The target is a bacterial protein containing an HPr domain, and the sequence shown may be only part of the full protein. Its site is mostly helical, with a nonpolar patch bordered by polar and charged side chains. The binder is a nanobody, numbered sequentially along its chain. All structures and binding effects here are computed predictions, not measurements.

Target: MTRPSTENDYAERMVEIRHEEGLHMRPAMQFVDCANNFESQISVQKDTQIVDAKSIMQVTMLAATRGTILKCTARGRDAREAVETLAKILEEGIPPDKGQEKSKEKGPKPP

Starting nanobody: QVQLVESGGGLVQPGRSLRLSCAASGYIPSTLPVAWYRQAPGKQRELVASIFNTWVTIYADSVKGRFTISRDNGKNTVYLQMNSLKPEDTAVYYCNVKRYNYWGQGTQVTVSS

This is the structural model for those sequences.
């Protein structure tokens, strides 16, 4: 009958990937795991390619790298929360990786 | 099961501040989003703020710049600092853990002259 339409049941946001490694396995796993916390249907678009944010296989197939502009889109009761949270994960990256770039001289350097 | 307890609500004049706390009785992984929602009489429940881990925070447009959500590492407690309160902020405020879909009983915030 009427479609399940509620107020604020749609959200979208453009975001640029900022972390060096892009959307590789580890960042993609974090992204997908976070996406699966939300009830909304969530999509990620790179150019004309649209994938399901809750599928690790589809997300990694985007081959998105640093500097890539993505559009996150969500539909559902928590769409705004979902889109904004996921966009920030893409922008902020993986904070622990910043320590790794300096570990050449101090960290796991000596076996 | 995890029990959520909100506290810090009350009656205040416009322009004043309140700090809400959401304490969990059990462990909540930092990978689970924790959010504050509010519901005014006759209105739908709406997102106020959400925090994922300690650094990913989002806010409703109506509270940006006035409210701050934060999480105490290892304390299982999430806070909502509410500054420059307006009558439009009057509502019952609920804490929600997303994956479990647990809600506290809510704490009333009333902003009135």
């Amino acid at each position: 009958m009427t479609r399940p339409s509620t107020e604020n049941d749609y959200a979208e946001r453009m975001v640029e990937i900022r972390h060096e490694e892009g959307l590789h396995m580890r960042p993609a796993m974090q992204f997908v795991d976070c996406a699966n916390n939300f009830e909304s249907q969530i999509s990620v678009q790179k150019d004309t390619q649209i994938v399901d944010a809750k599928s690790i296989m589809q997300v990694t197939m985007l081959a998105a790298t640093r500097g890539t502009i993505l559009k996150c889109t969500a539909r559902g009761r928590d769409a705004r929360e979902a889109v904004e949270t996921l966009a920030k994960i893409l922008e902020e990256g993986i904070p622990p990786d910043k320590g790794q770039e300096k570990s050449k001289e101090k960290g796991p350097k000596p076996p | 099961q995890v029990q959520l307890v909100e506290s810090g609500g009350g009656l205040v004049q416009p322009g004043r501040s309140l700090r809400l706390s959401c304490a969990a009785s059990g462990y909540i992984p930092s990978t689970l989003p924790v959010a504050w929602y509010r519901q005014a009489p006759g209105k739908q429940r709406e997102l106020v703020a959400s925090i994922f881990n300690t650094w990913v925070t989002i806010y409703a447009d109506s509270v940006k710049g006035r409210f701050t959500i934060s999480r105490d590492n290892g304390k299982n407690t999430v806070y909502l600092q509410m500054n420059s309160l307006k009558p439009e902020d009057t509502a019952v405020y609920y804490c929600n853990v997303k994956r479990y879909n647990y809600w506290g009983q809510g704490t009333q915030v009333t902003v009135s002259s």

Initially, the binder's CDR1 lies against target N37 and F38. CDR2 reaches target C34, T85, K88, I89 and P95, while CDR3 forms salt bridges with target D78 and E81. Each step applies swaps to the template, meaning the best design so far. Swapped residues always belong to the binder.

## Step 1: P29 and V56

The takeaway for P29->K/V56->L is that predicted binding deteriorates. In the template, P29 in CDR1 has no lasting target contact, and V56 in CDR2 rests against target K88. The variant cannot be placed with confidence, so contacts cannot say which swap is responsible. Both are dropped.

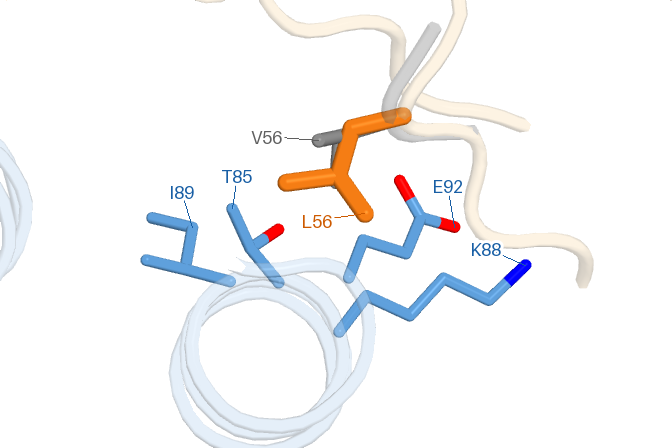
V56->L overlaid on the template's pose near target T85, K88 and I89, with the old side chain gray, the new one orange and target residues blue. Only one of the repeated predictions is pictured each time, with dashes for its possible hydrogen bonds; some don't hold up in repeat predictions, and the text doesn't count them.

## Step 2: T57

Variant T57->S is annotated as affinity-preserving in the prediction. This CDR2 residue hydrogen-bonds to target K88 through its backbone, and serine does the same, so threonine's extra methyl appears to matter little. The template keeps T57.

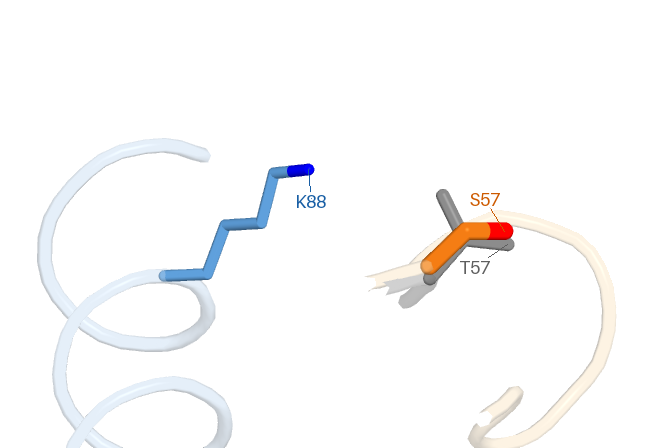
T57->S beside target K88.

## Step 3: F52 and K98

Predicted affinity for F52->L/K98->R goes down sharply. F52 in CDR2 covers target C34, T85 and I89, while K98 in CDR3 pairs with the target acids D78 and E81. Leucine removes the ring, and arginine keeps the charge but changes its shape. No reliable pose emerges, the swaps' effects cannot be separated, and neither is kept.

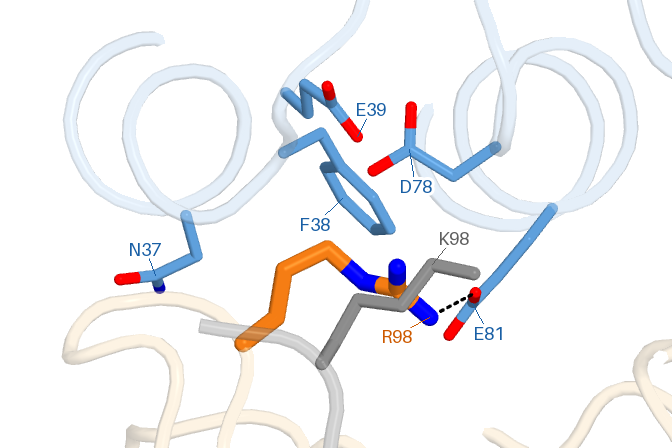
K98->R near target F38, D78 and E81.

## Step 4: P33, F52 and R99

For P33->M/F52->Y/R99->K, the predicted direction of binding is upward. In CDR1, M33 keeps proline's contacts with target N37 and F38, reaches target T85 and gains a backbone hydrogen bond to N37. Unlike proline, methionine has a backbone NH to donate, which may help.

Y52 retains target C34 and I89 but loses T85. In CDR3, K99 replaces arginine's contacts with target N37 by a hydrogen bond between the two backbones. The three swaps share the credit and enter the template together.

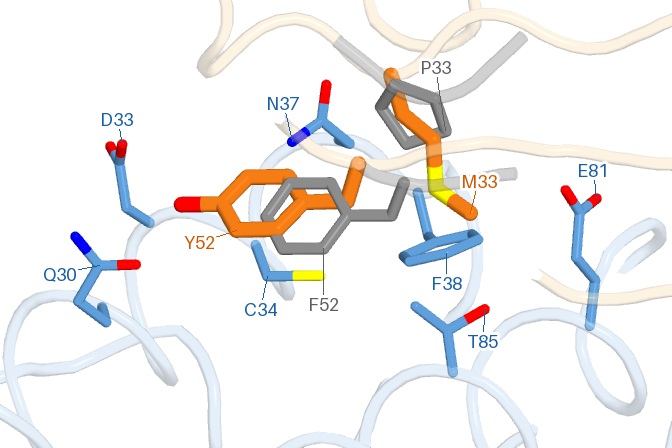
F52->Y and P33->M near target C34, N37, F38 and T85.

## Step 5: Y52, W55 and T57

The predicted effect of Y52->L/W55->S/T57->V, all in CDR2, is weaker binding. L52 holds target C34 but loses I89. W55 lies against target P95, whereas serine only grazes I94 and P95. V57 preserves the backbone bond to target K88, although the pose moves. Losing two aromatic surfaces plausibly leaves the nonpolar patch poorly covered. The template stands.

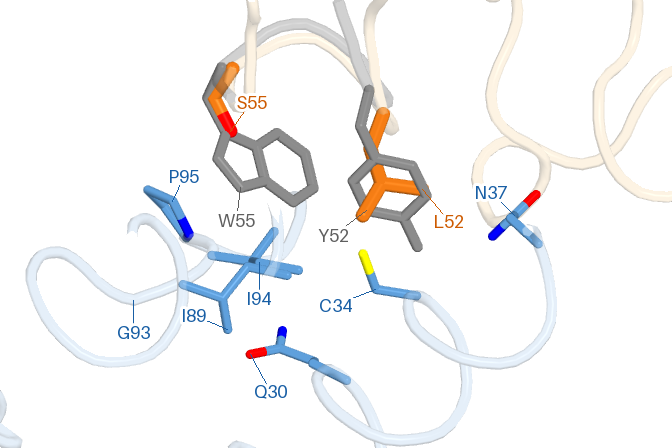
Y52->L and W55->S near target C34, I89, I94 and P95.

## Step 6: Y52

Y52->D against the template gives a large predicted advantage to the template. Tyrosine sits on target C34 and I89, while the aspartate variant has no dependable pose. A small, charged side chain is probably costly to bury against these nonpolar residues, especially near target D33. Y52 stays.

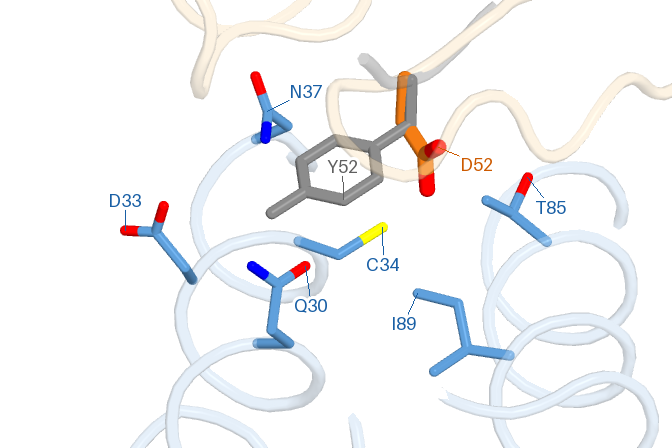
Y52->D overlaid on the template's pose near target D33, C34 and I89.

## Step 7: K98

The takeaway for K98->G is that predicted binding holds steady. Glycine gives up the salt bridges to target D78 and E81 and the contact with F38. The binder also repositions, and its framework residue Y37 now meets target R3 and P4, hydrogen-bonding to R3. These contacts may offset the loss, so the tie does not show that lysine contributes nothing. K98 is retained.

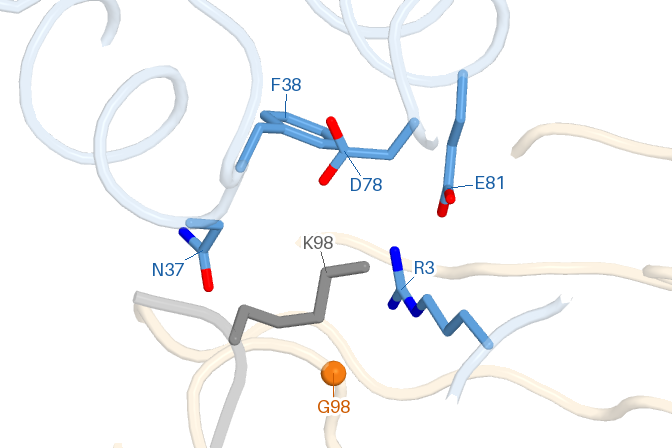
K98->G with target R3, F38, D78 and E81.

## Step 8: M33, S50 and K98

Variant M33->F/S50->K/K98->H is predicted to be strongly affinity-lowering. A rigid ring replaces the methionine against target N37, F38 and T85. A long lysine replaces S50 in CDR2, which hydrogen-bonds to target E81, and a mostly neutral histidine replaces the salt-bridging K98. Crowding or altered charge pairing could be responsible, but the pose is too uncertain to tell. All three are discarded.

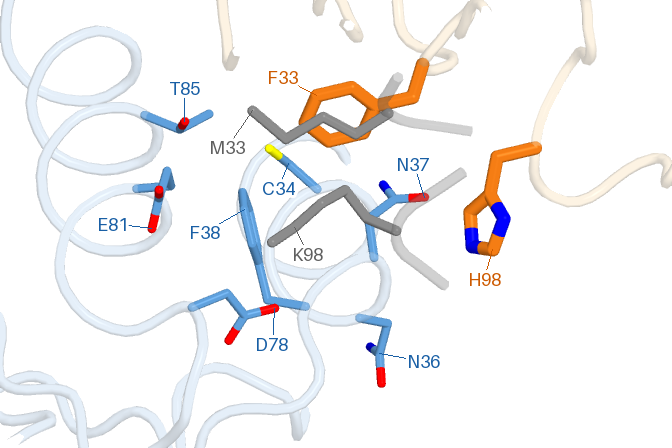
M33->F and K98->H near target N37, F38, D78 and E81.

## Step 9: M33, Y52 and I58

Predicted affinity for M33->L/Y52->L/I58->N goes down. In a shifted pose, L33 keeps target N37 and F38 but loses T85, and L52 again loses target I89. In CDR2, I58 lies across target E84, T85 and K88, while asparagine offers just a hydrogen bond to T85. Reduced nonpolar packing is a reasonable explanation, though no swap is isolated. The template is unchanged.

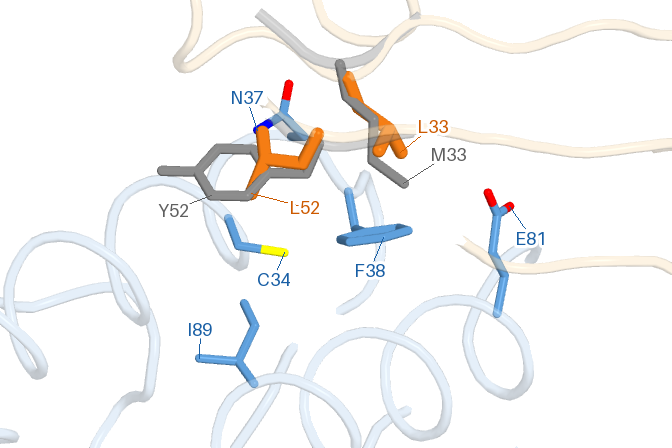
M33->L and Y52->L near target C34, F38 and I89, with the old binder overlaid on the new pose.

## Step 10: Y52

For Y52->F, predicted binding moves upward. Without the hydroxyl, the ring keeps target C34 and I89 and adds D33, while neighboring binder N53 gains a hydrogen bond to target Q30. A plain aromatic ring seems to fit better here, which suggests that tyrosine was not the source of the gain in step 4. F52 joins the template.

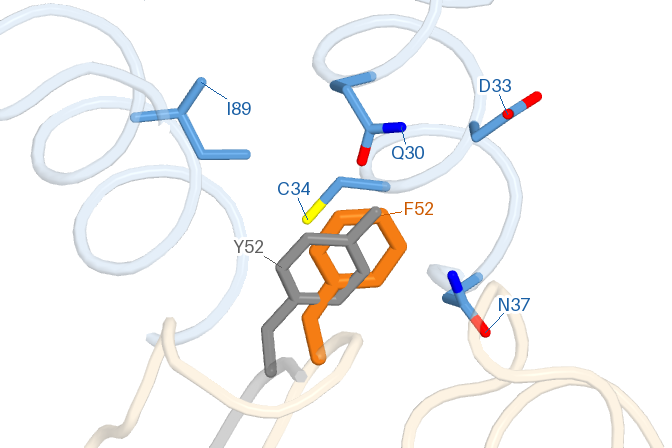
Y52->F near target Q30, D33, C34 and I89.

## Step 11: M33, W55 and K98

With M33->Q/W55->Y/K98->N, binding is expected to get much weaker. Q33 trades its contact with target T85 for a hydrogen bond to E81. Y55 keeps target P95 but loses I94, and N98 forfeits both salt bridges. The pose moves, and binder N53 lets go of target Q30. The new hydrogen bond apparently cannot repay these combined losses, and nothing is carried forward.

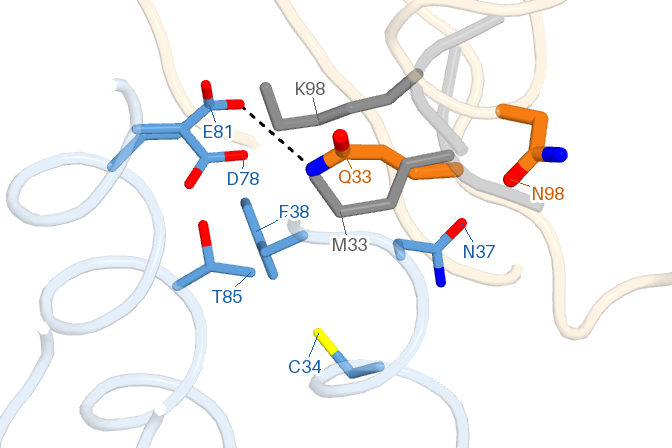
M33->Q and K98->N near target N37, D78, E81 and T85.

## Step 12: L32 and S50

L32->F/S50->I against the template gives the predicted advantage to the template. Position 32 in CDR1 only brushes target N37 with either side chain. I50 still touches target E81 but cannot supply serine's hydrogen bond. A nonpolar group beside that carboxylate is the likelier cost, although the swaps come as a pair. Neither is adopted.

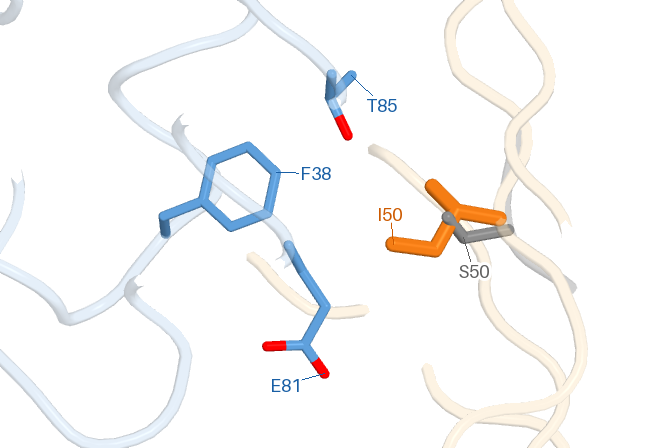
S50->I near target F38, E81 and T85.

## Step 13: K99

The takeaway for K99->R is that predicted binding holds steady. Lysine now makes only glancing contact with target N36 and N37, while arginine settles against N36. Both are long and positive, and the extra contact brings no evident benefit. K99 remains.

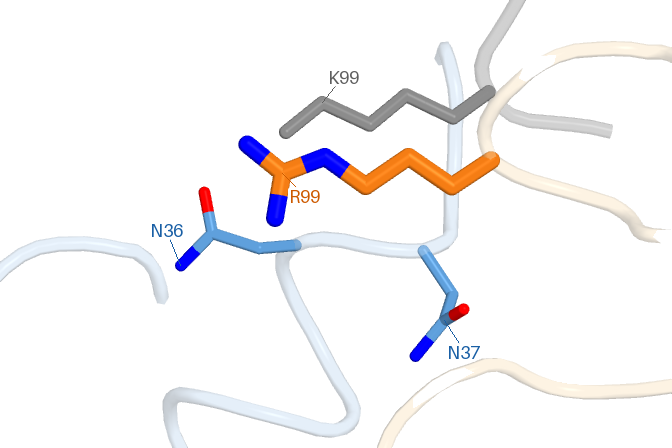
K99->R beside target N36 and N37.

## Step 14: T31 and V56

Variant T31->S/V56->L is predicted to be affinity-enhancing. In CDR1, S31 preserves threonine's contact with target D33 and its backbone bond to target N37. V56 touches only target I89 in this template, whereas the longer leucine spans T85, K88 and I89, even as binder F52 loses I89.

Leucine's wider reach is the plausible cause, though it is not isolated. The same swap is part of the loss in step 1, so its partner or the surrounding sequence evidently matters. Both swaps enter the template.

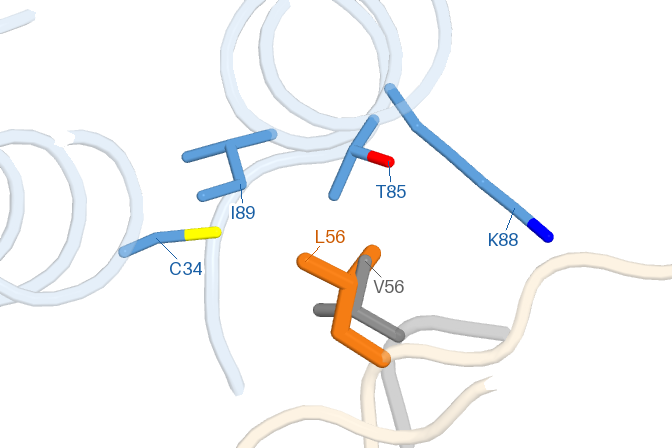
V56->L near target T85, K88 and I89.

## Step 15: N53

Predicted affinity for N53->L goes down. Both side chains make only marginal contact with target Q30 in this comparison, but binder S31 loses target D33 and binder W55 loses target I89. The effect may be indirect, through the shape of CDR2, and leucine also cannot form the hydrogen bond that N53 sometimes makes to Q30. N53 is kept.

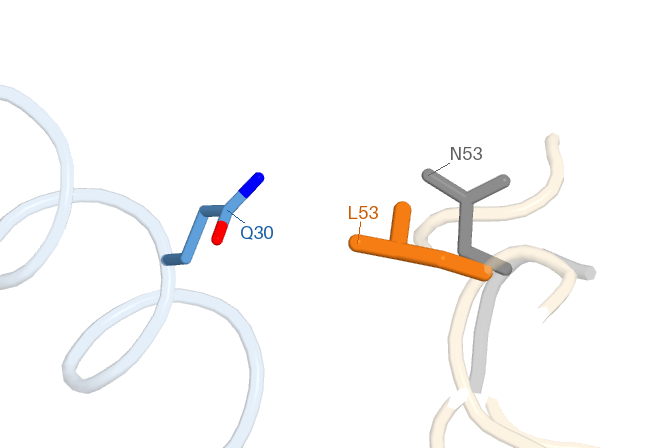
N53->L near target Q30, with the old binder overlaid on the new pose.

## Step 16: M33

For M33->I, the predicted direction is upward. Isoleucine keeps the backbone bond to target N37 and the packing on N37 and F38. It loses target T85, and binder K98 packs less against target E81, so the contacts do not explain the gain. A compact, branched side chain may simply have less flexibility to lose on binding. I33 joins the template.

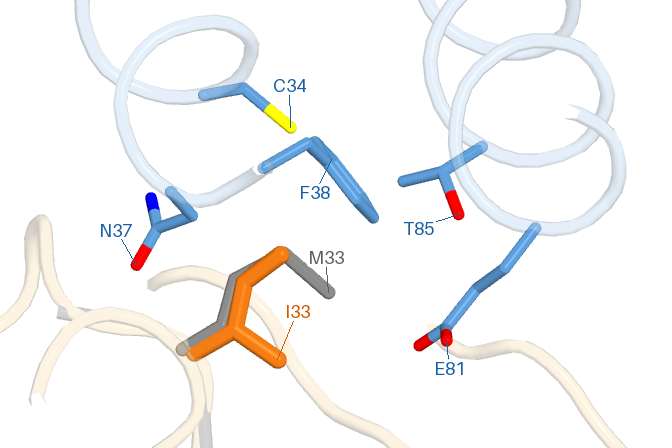
M33->I near target N37, F38 and T85.

## Step 17: S31

With S31->N, binding is expected to get neither stronger nor weaker. Asparagine touches target D33 and keeps the backbone bond to target N37, just as serine and threonine do. The position appears tolerant of small polar residues. S31 stays.

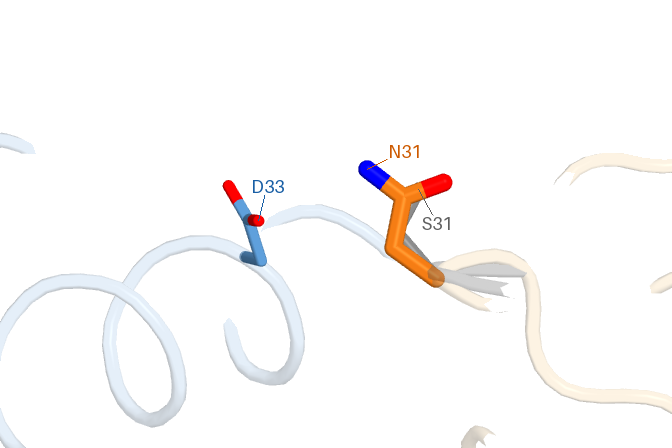
S31->N beside target D33.

## Step 18: K99

K99->R against the current template is a predicted tie. Arginine keeps lysine's contact with target N37 and adds a hydrogen bond to the backbone of target N36, while binder N53 loses its bond to target Q30. These changes may cancel. The template keeps K99.

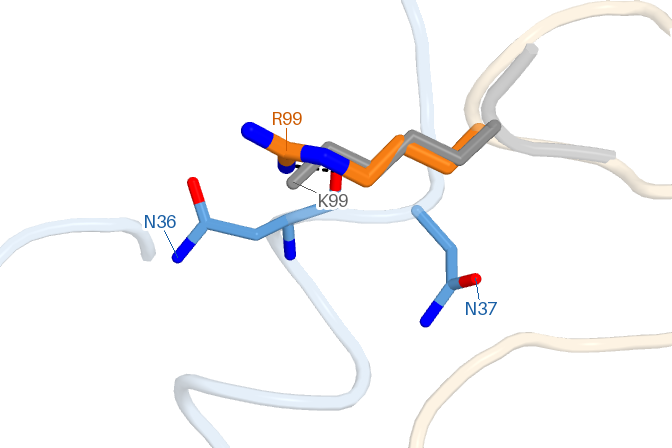
K99->R with target N36 and N37.

## Step 19: L32

The takeaway for L32->F is that predicted binding holds steady. Either residue only skims target N37, and binder K99 exchanges its packing on N37 for a hydrogen bond to the backbone of target N36. This result, though on a later template, points to S50->I as the cost in step 12. L32 is retained.

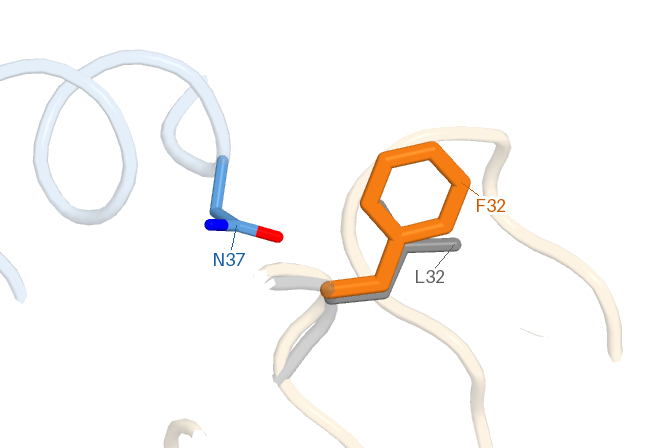
L32->F beside target N37.

## The resulting design

The best design is the one from step 16. It differs from the start by T31->S/P33->I/V56->L/R99->K, has a confidently modelled interface and is predicted to bind far better.

Final nanobody: QVQLVESGGGLVQPGRSLRLSCAASGYIPSSLIVAWYRQAPGKQRELVASIFNTWLTIYADSVKGRFTISRDNGKNTVYLQMNSLKPEDTAVYYCNVKKYNYWGQGTQVTVSS

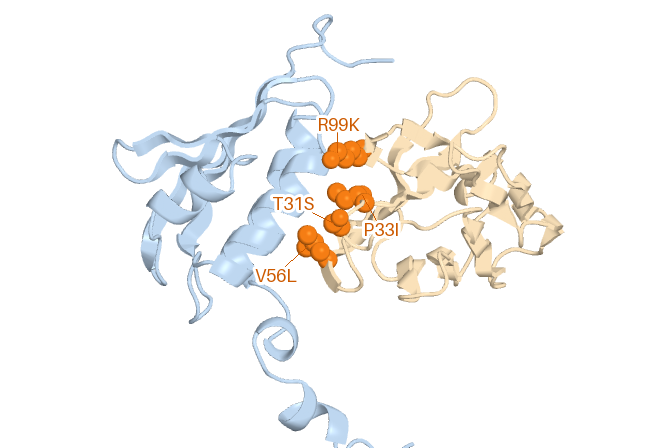
The final complex, with the target pale blue, the binder pale orange and side chains that differ from the start as orange spheres.

The predictions favor a broad nonpolar face on CDR2. Binder F52 covers target Q30, D33 and C34, and W55 covers target I89, I94 and P95. Binder L56 and I58 lie along the target helix carrying T85 and K88. At binder position 52, phenylalanine beats tyrosine, aspartate fares very poorly, and leucine appears only in losing combinations, as do smaller replacements for W55.

In CDR1, the predictions favor isoleucine at 33 against target N37 and F38. Backbone hydrogen bonds run from binder 31 and 33 to target N37, and from binder 57 to target K88. Small polar residues suit 31 and 57, while 32 accepts leucine or phenylalanine and 99 accepts lysine or arginine.

Near the target acids D78 and E81, the safest predicted choices are serine at binder 50 and lysine at 98, although glycine at 98 ties in a different pose. Asparagine is preferred at binder 53, facing target Q30. The changes to avoid are charge at 52, loss of nonpolar bulk across CDR2, and greasy replacements at 50 and 53.